This site on a YCII-related domain-containing protein from Spirosoma posed a mixed chemical problem. An antibody Fv had to cover hydrophobic side chains where helix met strand, while also finding partners for exposed backbone and several aspartates. All structures and binding outcomes here were computed rather than measured.

Target sequence: MQYIIHAYDHTDPDALDRRMAARPAHFTYVSQLKEKGQFLLGGALLDPAGKMIGSMLMLNMETEDQLNEYLKNDPYIVQGVWDTIDVKPFRQANV

Starting Fv: VH: QVQLVESGGGLVQPGGSLRLSCAASGLDFAEYPMNWVRQAPGKGLEWVSVIFGSGSAYYADSVKGRFTISRHNSKNTLYLEMNSLRPEDTAVYYCARKYVTFYTQTYVWGQGTTVTVSS VL: DIQLTQSPSSLSASVGDRVTITCQASQDVDKYLNWYQQKPGKAPKLLIYDASNLYTGVPSRFSASGSGTDFTFTISSLQPEDIATYYCQHLFRSPSPLLTFGGGTKVEIK

Numbering runs sequentially along each chain, not by an antibody scheme. Binder residues are labelled VH or VL, and unlabelled residues belong to the target. Each variant was built on and compared with the incumbent, the best design so far.

## Variant 1

VL F92W and VL S94T changed CDR-L3, where VL Phe92 grazed Asp83 and Thr84 and VL Ser94 made backbone hydrogen bonds to Thr11 and Asp83. For this binder, the pair was predicted to help binding, and it became the incumbent. VL Trp92 rested against Tyr8 and Thr84, while VL Thr94 lost the Thr11 bonds but held Asp83 through both backbone and side chain. Either the larger ring or the hydroxyl bond could explain the gain.

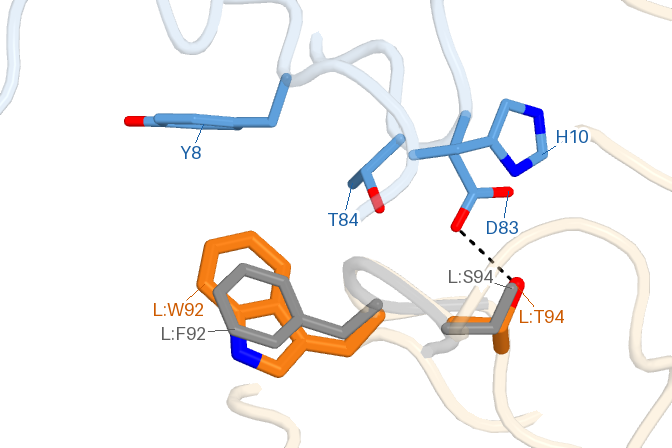
VL F92W and S94T near Tyr8, His10, Asp83 and Thr84, with old side chains gray, new ones orange and target residues blue. These views use one predicted model apiece and draw its polar contacts as dashes; the discussion ignores those that don't recur across predictions.

## Variant 2

VL Y32W replaced a CDR-L1 ring lying against Thr84 and Asp86, and VL L91I a residue whose backbone bonded to Thr84. Swapped into the incumbent, they did not appreciably alter predicted binding and were not kept. Both new residues reproduced the old contacts, so the different shapes apparently added nothing.

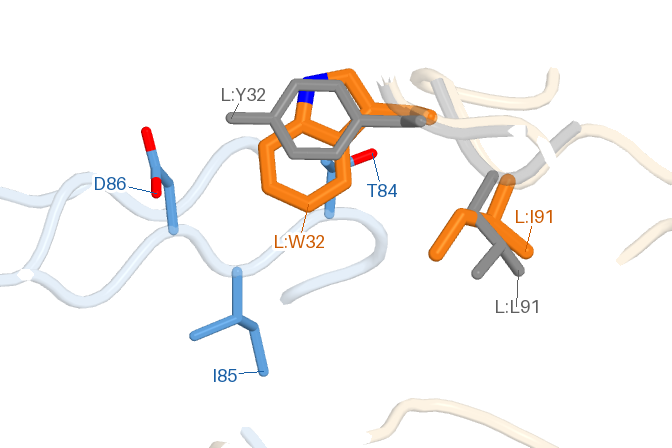
VL Y32W and L91I beside Thr84, Ile85 and Asp86.

## Variant 3

VH F52G removed the CDR-H2 ring contacting Arg18 and Gly80, and VL Y32G the ring over Thr84 and Asp86. When introduced into this binder, they severely impaired predicted binding and were dropped. No reliable pose emerged. Glycine gives up packing surface and loosens loops, which could have mattered at either position.

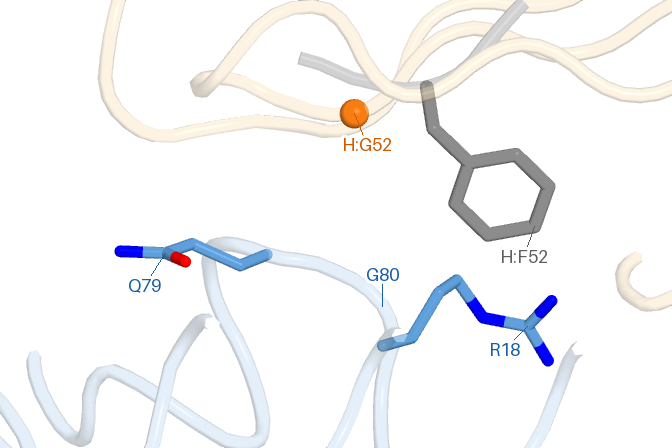
VH F52G with Arg18, Gln79 and Gly80.

## Variant 4

VH D28L altered a CDR-H1 residue that only brushed Lys72. VL R93Y replaced an arginine that lay against Tyr8 and Thr11, its backbone bonded to Asp83 and Thr84. Introducing both lowered predicted binding, so the incumbent stayed. VH Leu28 found no lasting partner. VL Tyr93 kept the packing, but both it and VL Thr94 lost their bonds to Asp83. A neutral ring may suit this acidic patch less well than arginine.

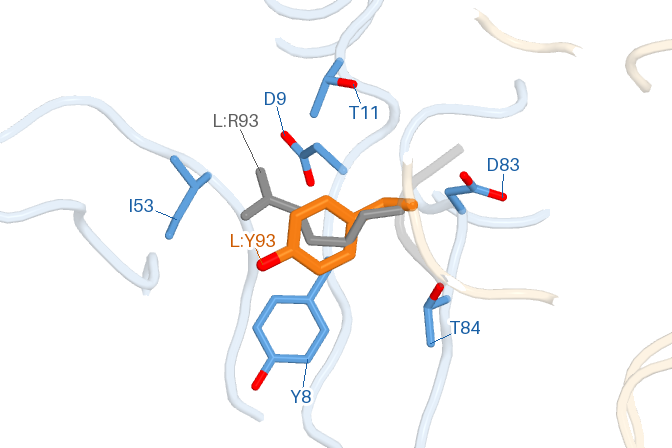
VL R93Y among Tyr8, Asp9, Thr11, Asp83 and Thr84.

## Variant 5

VL R93Y returned, now with VL S96K, which replaced a serine touching Asp12. Relative to the incumbent, the pair greatly weakened the modelled association and was discarded. VL Tyr93 retained only Thr11, VL Lys96 made no persistent contact, and VL Tyr32 left Thr84. The lysine may have disturbed the loop further, and a nearby aspartate did not guarantee it a salt bridge.

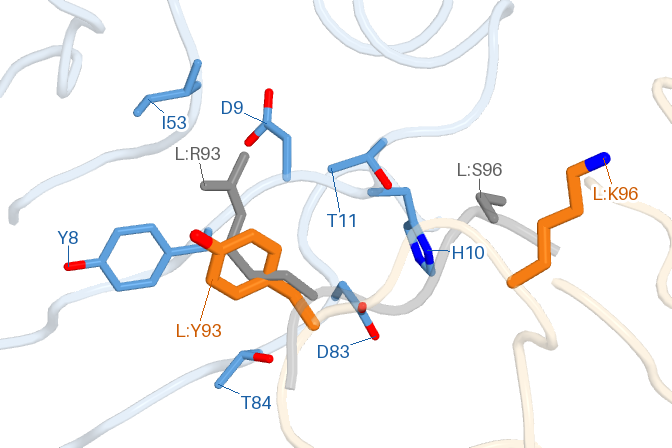
VL R93Y and S96K near Tyr8, Thr11, Asp83 and Thr84.

## Variant 6

VH F102N replaced the CDR-H3 ring nestled among Tyr3, Glu64, Leu67, Val87 and Pro89, with its backbone bonded to Asn68. VL Y32D replaced the ring over Thr84 and Asp86. The predicted binding call was much weaker, and neither was retained. The complex could not be modelled convincingly. Asparagine would probably underfill the largely hydrophobic pocket, and aspartate would face a like charge at Asp86.

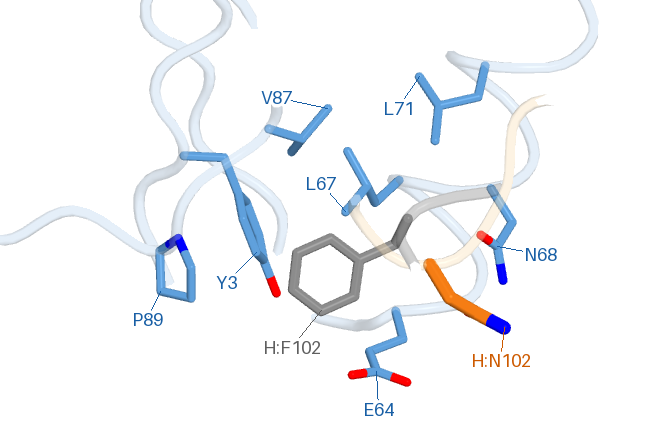
VH F102N with Tyr3, Glu64, Leu67, Val87 and Pro89.

## Variant 7

VH F102Y and VL Y32K changed the same pocket-filling ring and the same neighbor of Thr84 and Asp86. For this binder, the combination was predicted to be roughly binding-neutral, leaving the incumbent in place. VH Tyr102 preserved the pocket contacts. VL Lys32 touched Thr84 and formed a salt bridge with Asp86, but VL Lys31 lost its own bridge there, so one charge pair seemingly just replaced another.

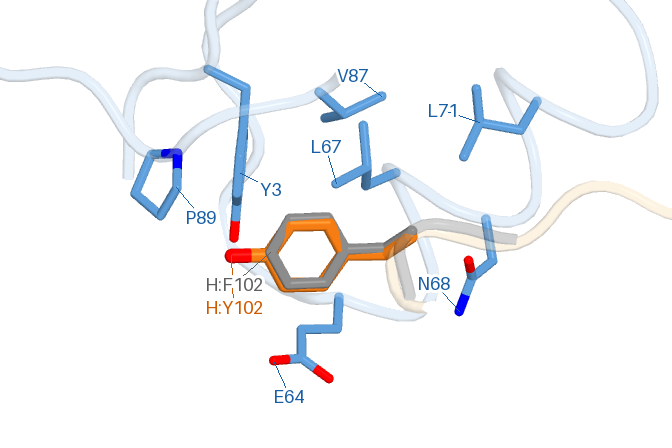
VH F102Y with Tyr3, Glu64, Leu67, Val87 and Pro89.

## Variant 8

VH Y58N removed a CDR-H2 tyrosine that touched and hydrogen-bonded to Asp14, while VL D30Y changed a CDR-L1 residue with no regular target contact. Swapped into the incumbent, they boosted predicted binding and were carried forward. Neither new residue engaged the target consistently, although VH Gln105 gained contact with Thr84 and the VL Thr94 backbone bonded to His10. The effect may have been indirect, perhaps through removing a negative charge near an acidic surface.

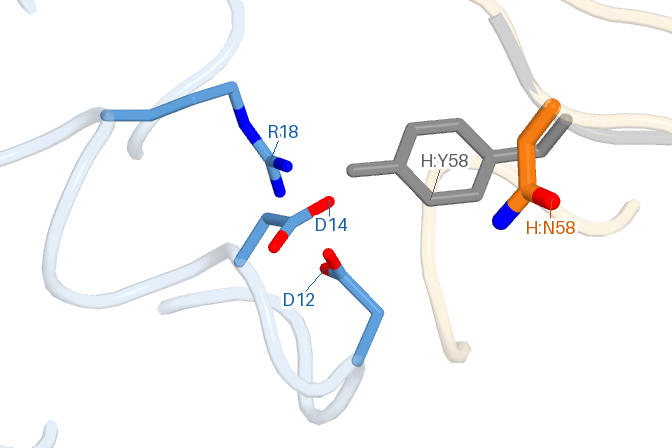
VH Y58N near Asp12, Asp14 and Arg18.

## Variant 9

VL R93D and VL T94F altered the middle of CDR-L3. VL Arg93 contacted Tyr8 and bonded to Asp9, Thr11, Asp83 and Thr84, while VL Thr94 bonded to His10, Thr11 and Asp83. When introduced into this binder, the pair sharply impaired predicted binding and was set aside. No dependable pose was found. Likely causes were a carboxylate placed among aspartates and a bulky ring replacing a bonded hydroxyl.

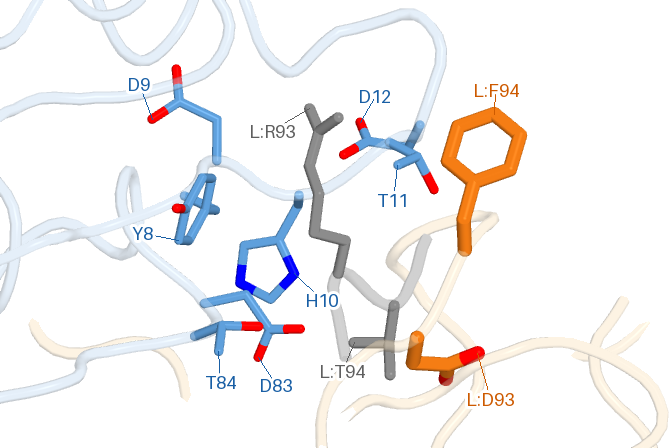
VL R93D and T94F overlaid on the earlier pose, with Tyr8, Asp9, His10, Thr11 and Asp83.

## Variant 10

VH S54T changed a CDR-H2 residue without a stable target contact, and VL P95A a proline resting on Asp12. Introducing them raised predicted binding, giving a new incumbent. VH Thr54 stayed unengaged, VL Ala95 touched both Thr11 and Asp12, and VL Leu98 reached His10, though VH Gln105 left Thr84. Releasing the proline constraint plausibly let CDR-L3 settle closer, but that substitution was never tested alone.

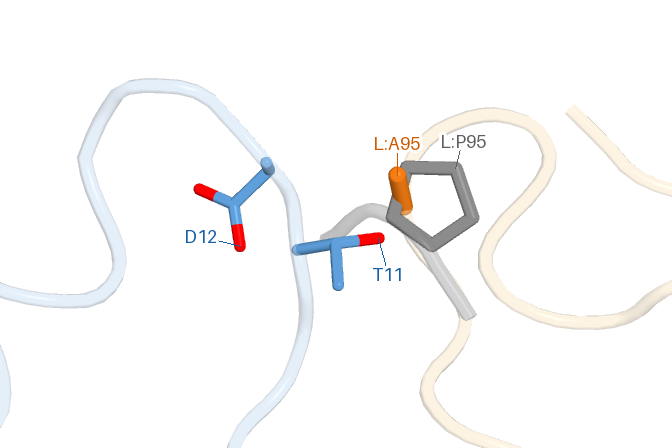
VL P95A beside Thr11 and Asp12.

## Variant 11

VH T101R and VH Q105V lay in CDR-H3. VH Thr101 skimmed Asn68 and Leu71, while VH Gln105 lay against Ile85 and hydrogen-bonded to its backbone. Relative to the incumbent, they markedly weakened the computed association and were not adopted. VH Arg101 gained nothing, VH Val105 hardly reached Ile85, and VH Tyr103 lost Glu64. Valine's side chain cannot hydrogen-bond to a strand, and the loop may also have shifted.

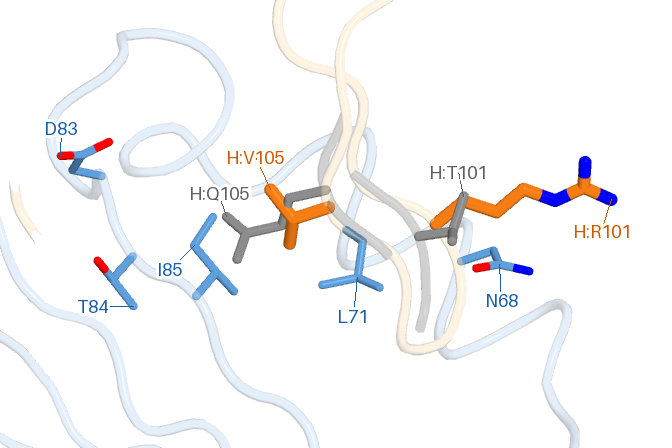
VH T101R and Q105V near Asn68, Leu71, Thr84 and Ile85.

## Variant 12

VL L91M changed the residue backbone-bonded to Thr84, and VL T94I the threonine bonded to His10, Thr11 and Asp83. The predicted binding call was far weaker, so the incumbent stood. VL Met91 lost its bond, VL Ile94 kept only a backbone bond to Thr11, and VL Arg93 lost bonds to Asp9 and Thr11. Isoleucine is branched like threonine but has no hydroxyl, which may have helped unravel this network.

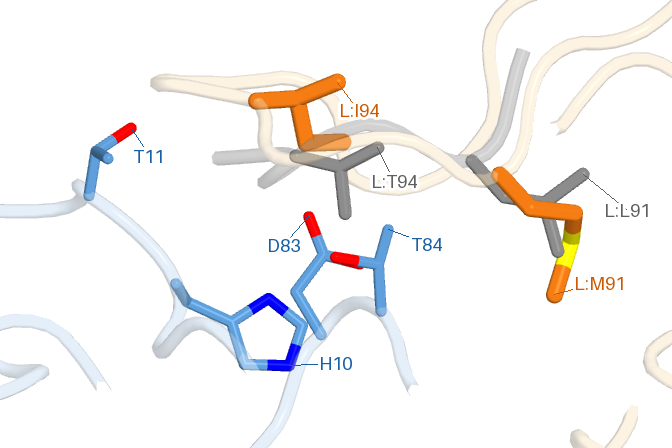
VL L91M and T94I with His10, Thr11, Asp83 and Thr84.

## Variant 13

VH N58Y restored tyrosine where asparagine grazed Asp12, and VL L91R replaced the leucine backbone-bonded to Thr84. For this binder, the pair was predicted to hinder binding severely and was not kept. VH Tyr58 bonded to Asp12 and Asp14, and VL Arg91 added a bond to the Ile85 backbone. However, VL Tyr32 left Asp86, and the VL Arg93 backbone lost Thr11 and Asp83. The new bonds apparently did not repay that disturbance.

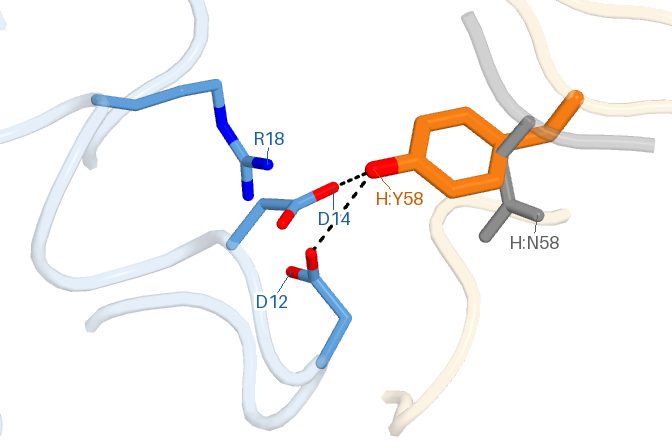
VH N58Y near Asp12, Asp14 and Arg18.

## Variant 14

VH F102G removed the ring from the pocket around Leu67 and Val87, and VL R93I replaced the arginine spanning Tyr8, Asp9, Thr11, Asp83 and Thr84. Swapped into the incumbent, they heavily impaired predicted binding and were dropped. The model gave no trustworthy pose, probably because two extensive contacts were disrupted at once.

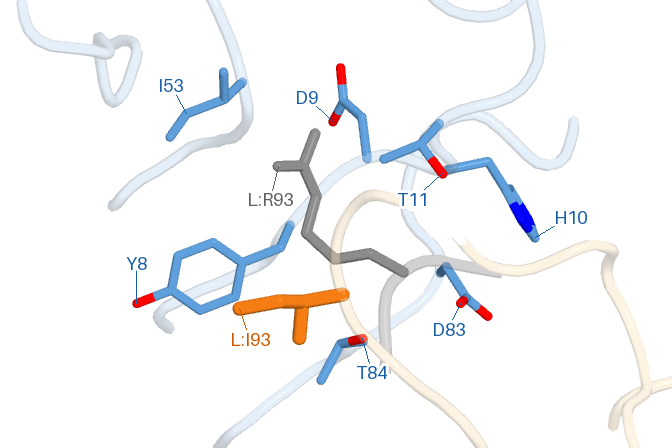
VL R93I overlaid on the earlier pose, with Tyr8, Asp9, Thr11, Asp83 and Thr84.

## Variant 15

VH F52Y added a hydroxyl to the ring against Arg18, and VH V100G removed a CDR-H3 side chain touching Leu71 and Ile85. When introduced into this binder, they greatly impaired predicted binding and were discarded. The pose was left uncertain. Lost hydrophobic packing and a floppier loop seemed the likelier cause, though the hydroxyl could not be excluded.

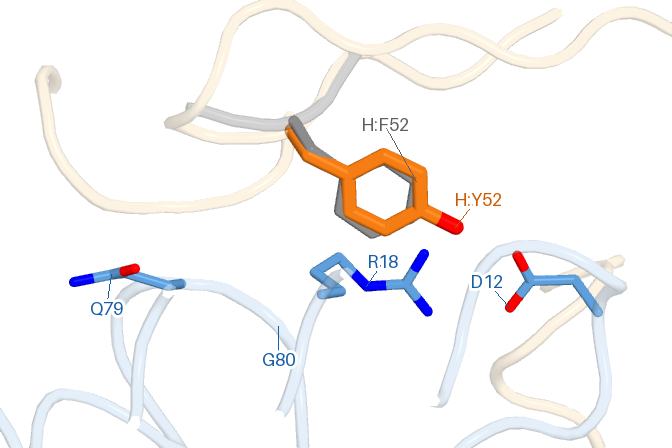
VH F52Y overlaid on the earlier pose, with Asp12, Arg18, Gln79 and Gly80.

## What the site favored

The best design was variant 10, carrying VH S54T and Y58N with VL D30Y, F92W, S94T and P95A. Its predicted binding was far better than that of the starting Fv, and its interface was modelled with confidence.

Final Fv: VH: QVQLVESGGGLVQPGGSLRLSCAASGLDFAEYPMNWVRQAPGKGLEWVSVIFGTGSANYADSVKGRFTISRHNSKNTLYLEMNSLRPEDTAVYYCARKYVTFYTQTYVWGQGTTVTVSS VL: DIQLTQSPSSLSASVGDRVTITCQASQDVYKYLNWYQQKPGKAPKLLIYDASNLYTGVPSRFSASGSGTDFTFTISSLQPEDIATYYCQHLWRTASPLLTFGGGTKVEIK

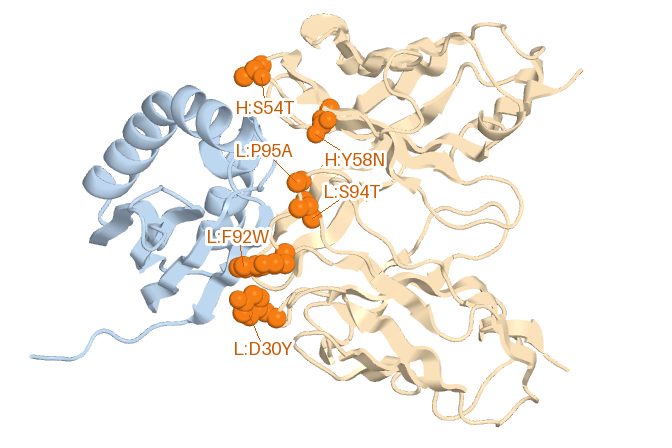
The final complex, with target pale blue, binder pale orange and side chains differing from the start as orange spheres.

Because substitutions came in pairs, single-position preferences remained inferences. On the VH side, the predictions favored an aromatic at 102 in the pocket around Leu67 and Val87, hydrophobic Val100 against Leu71 and Ile85, Gln105 bonding to the Ile85 backbone, and Phe52 against Arg18.

On the VL side, they favored a CDR-L3 fitted to the target's Tyr8 to Asp12 stretch and to Asp83 and Thr84. That meant leucine or isoleucine at 91, a large ring at 92, arginine at 93, a small hydroxyl residue at 94 and alanine at 95. VL position 32 accepted an aromatic or lysine beside Asp86.

The predictions argued against glycine at packing positions, new carboxylates facing the target's aspartates, hydrophobic replacements for hydrogen-bonding side chains, and added contacts that displaced the CDR-L3 backbone bonds.